Client: What surface does this minibinder cover? The target is an ATP-binding region ATPase domain protein from Caldicellulosiruptor, possibly just one domain of it.

Target: MENKFLQLVFTSNLQLVKVVEKEILSFLTRETNISTDELLEFKLIVNELLINAVIHGNKGDSSKSVKVKVGIVDKKLSYIVVEDEGEGFDIGRVFKEYTPYDEKDEIEDLYEFGRGLMIVASLCEKVKQNQKGNKIVAVRRLKKEEDCYV

Starting binder: MNVEETREDDGTVRLRGPADDVADAALDLHDEVPESQAAQWAFQLLKAMDAEGEVEITIKVKVKQ

Modelled complex:
Amino acid sequence: MENKFLQLVFTSNLQLVKVVEKEILSFLTRETNISTDELLEFKLIVNELLINAVIHGNKGDSSKSVKVKVGIVDKKLSYIVVEDEGEGFDIGRVFKEYTPYDEKDEIEDLYEFGRGLMIVASLCEKVKQNQKGNKIVAVRRLKKEEDCYV
Amino acid sequence: MNVEETREDDGTVRLRGPADDVADAALDLHDEVPESQAAQWAFQLLKAMDAEGEVEITIKVKVKQ
């Protein structure tokens, strides 16, 4: 049984997101046998999680950091934990407080935030925020074991 | 918080309650989990995330002393 882990801490800066994303994808490629399609899906997941932490979690405050932990368990299961230093967002609460026509720029940012997490949820087995809303875990199987006969 | 948390001196943490709340609590404890226990943490977290209703999980965290 072999488990592999990656931990990264980076300054909350959008320009670093691509660098950190590349390191995470390189780790996955090195430690697993993921397909090109799976790699593209991981790229989307990682991008949305990191942008969420920088933009919505830390609100672009470059004095704050983002911590990322990636785990590969039994070469079949992956998880990605992303933690920011913000006060957290609850997507459900944000949508309940939405005012339809008064603060367009703020509303569009909240709308894009919700869509990003929905994309992550659609590509992962499980996605969960902690209660504070500043830490997100996404869990995904690395290999589809077989085409089950229906 | 609808989670009952019990901590033992050897680092054992038991979490019991509604599955969503237990999963939240387990995620918050991730930083306290040493790498040697991270696989157990991942499986216990998945147990809570897959459960409906009430669940109990056990994870191992760093010992304070």

Consultant: Two binder helices lie across a sheet, covering the target's Val73, Leu77, Tyr79, Val81, Val137 and Val139, with several lysines around them. All structures and shifts in binding here are computed, and none is confirmed by measurement.

Client: How would the binder fare with D24T+L45W?

Consultant: Likely on par with the start. Binder Thr24 trades a salt bridge to target Lys128 for a hydrogen bond. Binder Trp45 reaches beyond target Val137 to Lys126, Lys128 and Val139, but losses elsewhere, including a salt bridge to target Lys67, may offset that.

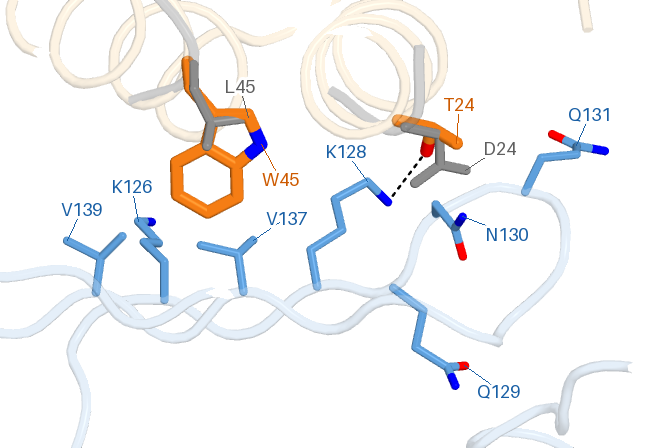
D24T+L45W near target Lys128, Asn130 and Val137, with old side chains gray, new ones orange and target residues blue. These views use one predicted model apiece and draw its polar contacts as dashes; a bond that most other predictions lack is treated as absent in the text.

Client: What's the verdict on L46I?

Consultant: No real difference is predicted. Binder Ile46 keeps target Leu77 and picks up Val139, which binder Met49 gives up, so the packing seems merely redistributed.

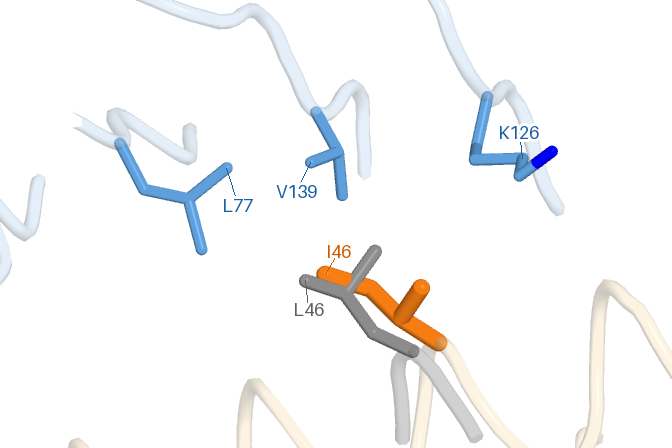
L46I beside target Leu77 and Val139.

Client: If D20N were the only change, would binding stay the same?

Consultant: Yes, it is expected to. Binder Asn20 keeps the backbone hydrogen bond to target Lys128 and replaces the salt bridge with a hydrogen bond, suggesting the charge is dispensable.

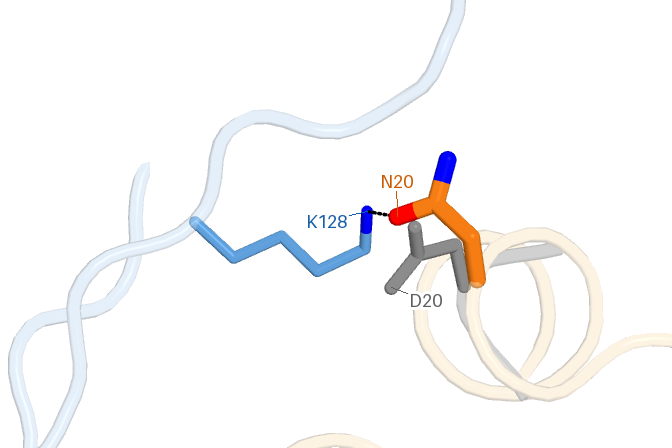
D20N beside target Lys128.

Client: Is the W41F mutant predicted to bind better?

Consultant: No, worse than the start. Binder Trp41 rests against target Tyr79, whereas the smaller phenylalanine finds no lasting contact. The binder's first helix also loses contacts with target Lys128, Asn130 and Lys135, so the large ring may help seat both helices.

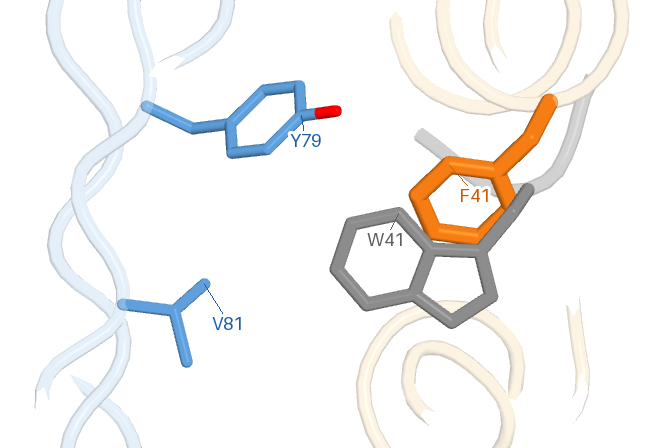
W41F near target Tyr79 and Val81.

Client: How would D28N+E52P compare with the start?

Consultant: Likely better, making it the best design so far. Binder Asn28 still hydrogen-bonds to target Asn130, and loop position 52 has no stable target contact before or after. Binder Asp21 and Asp24 gain hydrogen bonds to target Gln131, though Asp24 loses its salt bridge. Neither change can be credited alone.

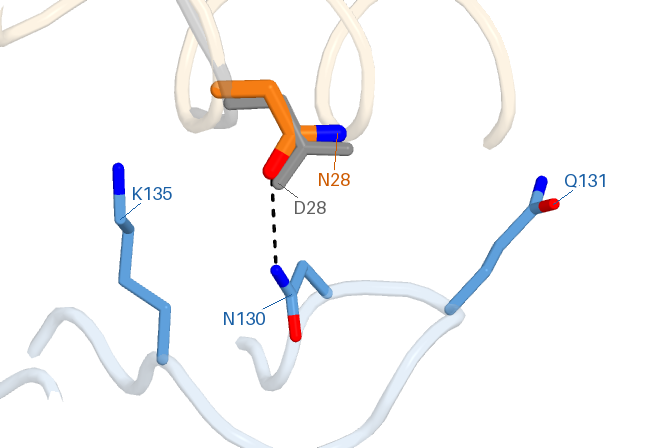
D28N near target Asn130, Gln131 and Lys135.

Client: What's the verdict on adding A38N?

Consultant: Favorable: stronger predicted binding, so it stays. Both alanine and asparagine lie against target Phe5 and no new bond appears, so the contacts don't explain the gain.

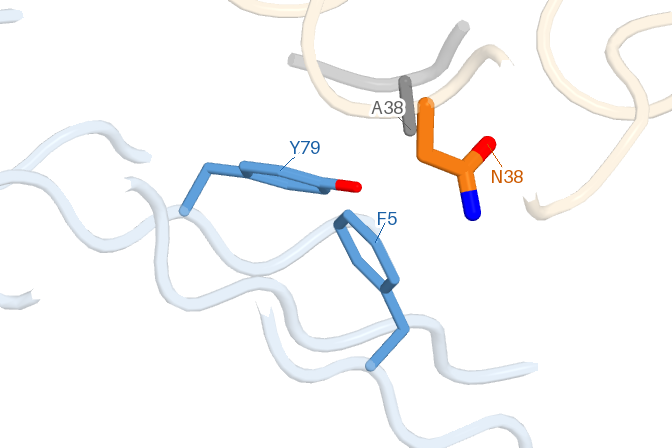
A38N near target Phe5 and Tyr79.

Client: With A42I on top, would binding remain the same?

Consultant: No, it is predicted to increase, and this change is kept too. Binder Ile42 touches target Tyr79, as alanine does, but plausibly fills the hydrophobic space better. Binder Leu46 shifts from target Leu77 to Lys126 and Val139. Binder Glu35 gains a backbone hydrogen bond to target Asn3, while binder Asp20 loses one to target Lys128.

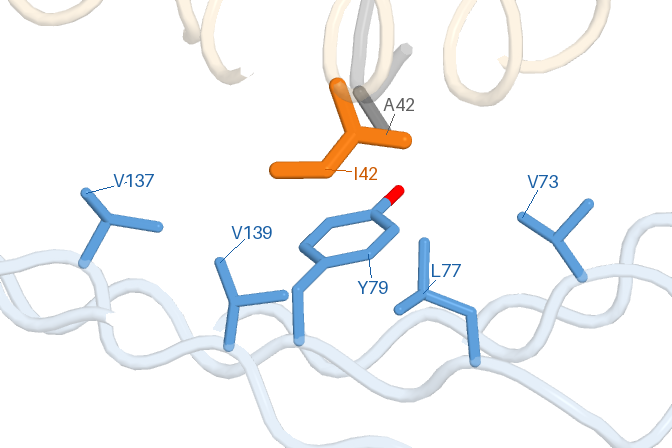
A42I among target Leu77, Tyr79 and Val137.

Client: Is L27M+D50A predicted to beat the best design so far?

Consultant: No, it comes out far worse. Binder Met27 adds contacts with target Gln129 and Ile136, but neighboring binder Asn28 loses its hydrogen bonds. Binder Ala50 cannot form the aspartate's salt bridge to target Lys126. Either change, or both, could be responsible.

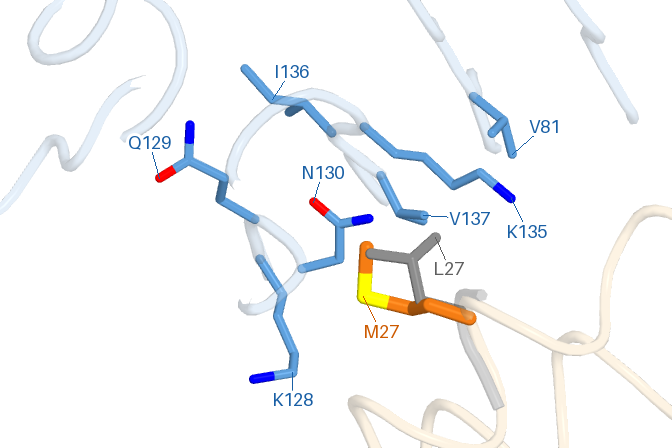
L27M near target Gln129, Lys135 and Val137.

Client: How would D50G alone fare?

Consultant: Likely worse than the best design so far. Binder Gly50 only grazes target Lys126, and the salt bridge is gone. That suggests the charge pair matters, although glycine may also loosen the helix.

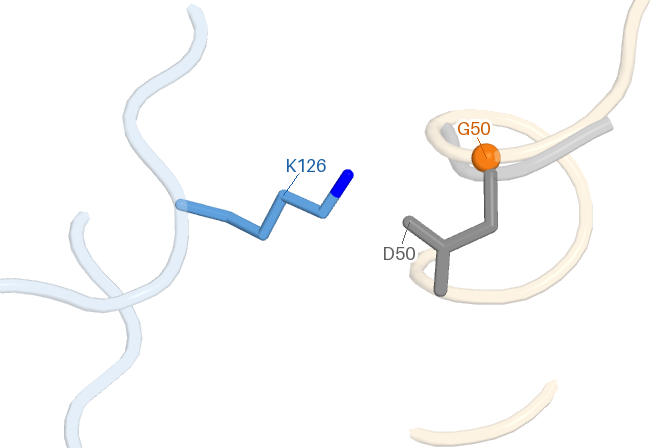
D50G beside target Lys126.

Client: What's the call on D24L?

Consultant: Unfavorable: much weaker predicted binding. Binder Asp24 sits against target Asn130 and hydrogen-bonds to the backbone of Gln131, which a leucine side chain cannot do. The mutant cannot be placed reliably on the target, so a mismatch with this polar loop is only an inference.

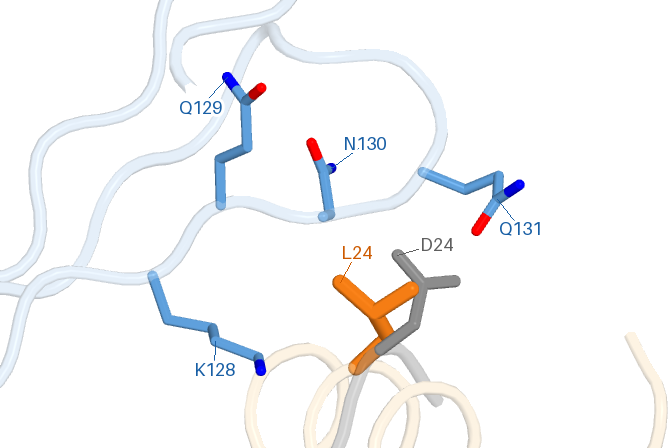
D24L near target Lys128, Asn130 and Gln131.

Client: Would M49Q leave binding as it is?

Consultant: No, a large drop is predicted. Binder Met49 lies along target Lys126 and Lys128, while glutamine hardly reaches them. Lysines have long hydrocarbon stems, which probably suit methionine better than a polar amide.

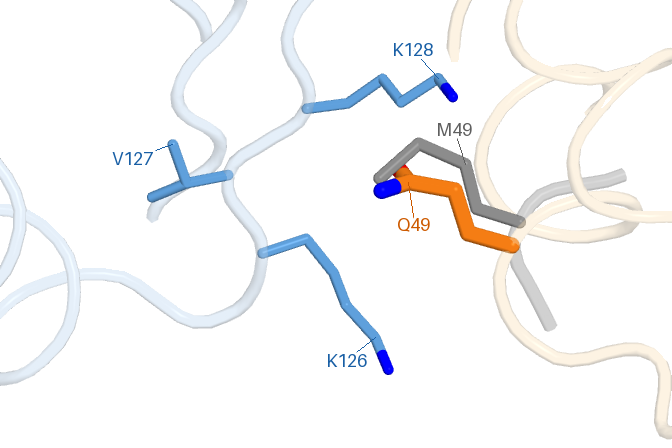
M49Q beside target Lys126, Val127 and Lys128.

Client: Is I42Y predicted to be the better binder?

Consultant: No, far worse. Binder Tyr42 touches target Val73, Leu77 and Val139 as well as Tyr79, yet binder Asn28 and His30 lose hydrogen bonds to target Lys135 and Lys69, respectively. The ring may be too bulky to let the first helix settle.

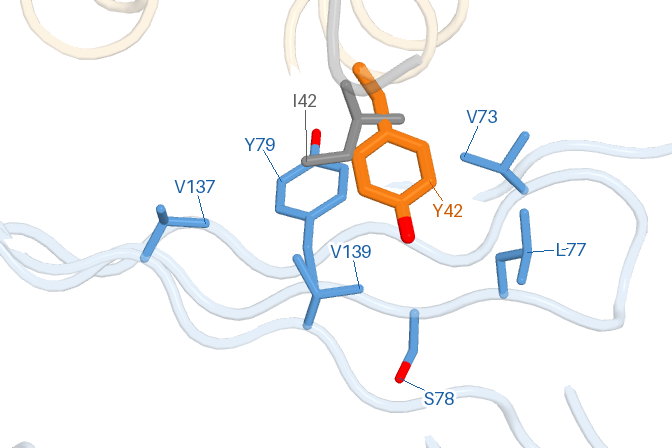
I42Y among target Val73, Leu77, Tyr79 and Val139.

Client: Were the binder to carry N38I, how would it do?

Consultant: Likely worse than the best design so far. Binder Ile38 keeps target Phe5 and adds Tyr79, but those same first-helix hydrogen bonds disappear. Since asparagine outdoes both alanine and isoleucine, this spot may prefer a modest polar side chain.

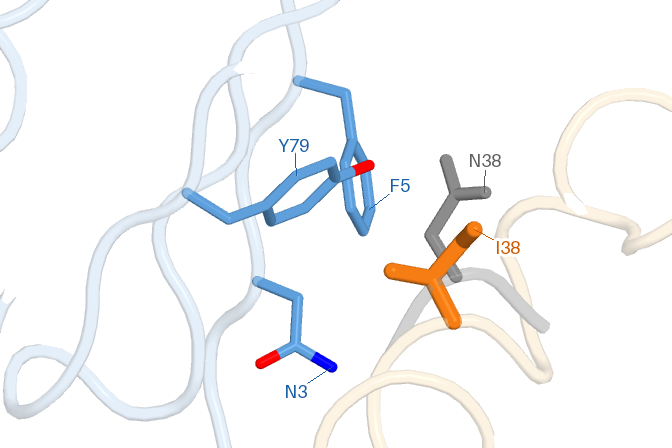
N38I near target Asn3, Phe5 and Tyr79.

Client: What's the verdict on I42T+F43Y?

Consultant: Unfavorable: weaker predicted binding. Binder Thr42 touches target Val73 instead of Tyr79, while binder Tyr43 gains a hydrogen bond to target Asp74 and loses target Met1. Reduced hydrophobic packing is a plausible cause, but the two changes aren't separated.

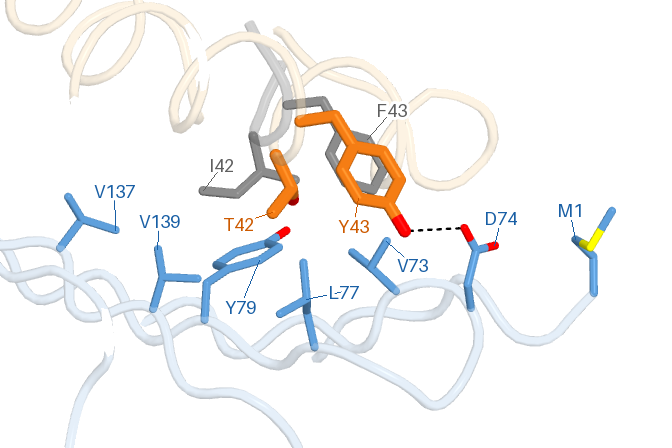
I42T+F43Y near target Val73, Asp74 and Tyr79.

Client: Would binding hold steady with H30K+I42E?

Consultant: No, it is expected to fall sharply, and no dependable bound arrangement emerges. Binder His30 hydrogen-bonds to target Lys69 and Glu83. Lysine there would bring positive charge near target Lys69 and Lys135, while binder Glu42 would put a charge on the hydrophobic patch. Either might be to blame.

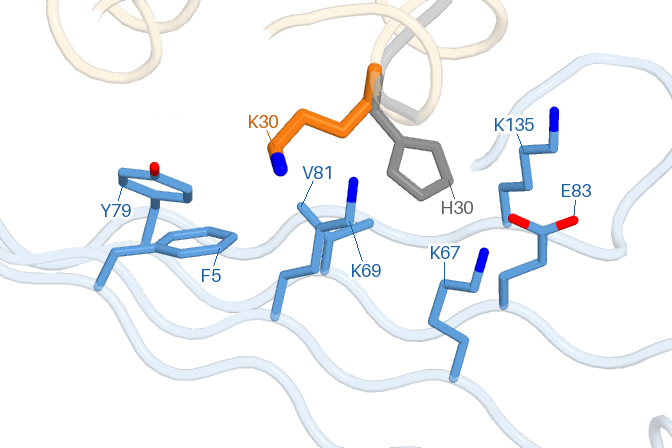
H30K, laid onto the earlier design's pose, near target Lys69, Glu83 and Lys135.

Client: Is H30R predicted to improve on the best design so far?

Consultant: No, it comes out worse. Binder Arg30 touches target Phe5 and Lys69 but gives up histidine's hydrogen bonds and its packing against target Val81 and Lys135. A long, positive side chain seems ill suited among these lysines.

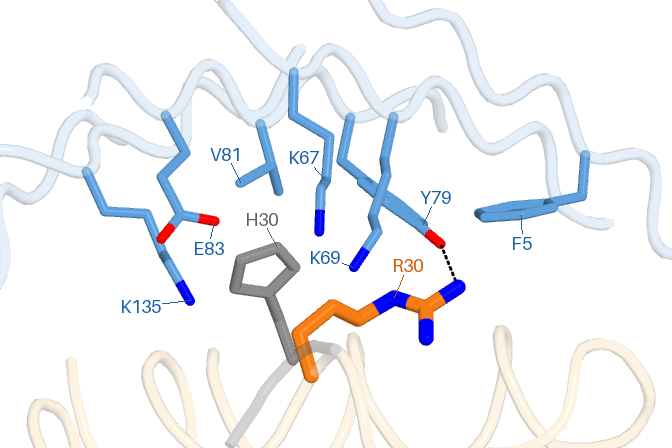
H30R near target Phe5, Lys69 and Val81.

Client: And how would H30Y fare?

Consultant: Likely on par, so histidine stays. Binder Tyr30 keeps the packing against target Lys69, Val81 and Lys135, the backbone hydrogen bond to Lys69 and a hydrogen bond to Glu83, though binder Asp31 loses a salt bridge. A ring that can hydrogen-bond appears to suffice.

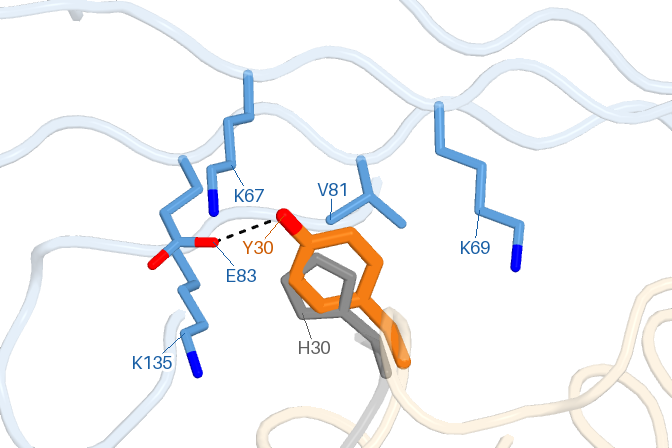
H30Y near target Lys69, Val81 and Glu83.

Client: Which design is best overall?

Consultant: The one carrying D28N+E52P+A38N+A42I. It is predicted to bind far better than the start, with a confidently modelled interface.

Final binder: MNVEETREDDGTVRLRGPADDVADAALNLHDEVPESQNAQWIFQLLKAMDAPGEVEITIKVKVKQ

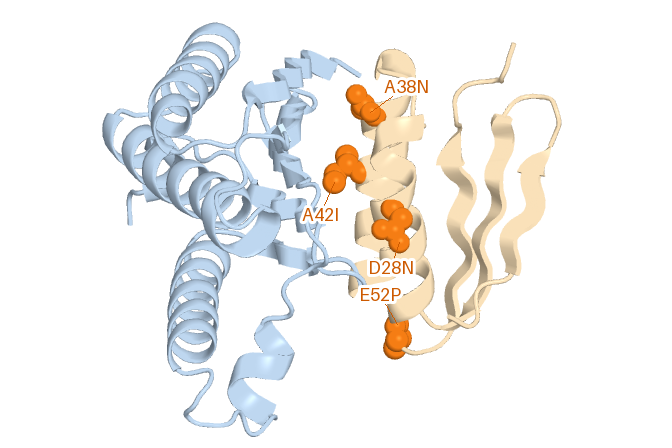
The whole final complex, target pale blue and binder pale orange, with the side chains of D28N+E52P+A38N+A42I as orange spheres.

Client: So what does this target want from a binder?

Consultant: The predictions favor well-sized hydrophobic side chains on the binder's second helix: Trp41 and Ile42 over target Tyr79, and Met49 along target Lys126 and Lys128. Binder Leu27, Phe43, Leu45 and Leu46 complete the packing, with some latitude at 45 and 46.

Around that core, they favor polar partners: binder Asp24 and Asn28 at the target's Asn130 and Gln131 loop, binder Asn38 by target Phe5, and binder Asp50 paired with target Lys126. Binder position 30 suits histidine or tyrosine, facing target Lys69 and Glu83.

On the binder, they argue against a smaller ring at 41, tyrosine's bulk at 42, branched hydrophobic residues at 24 or 38, glutamine at 49, a long positive side chain at 30 and losing the acid at 50. Extra contacts from one side chain are no guarantee of better predicted binding, especially when hydrogen bonds elsewhere are lost.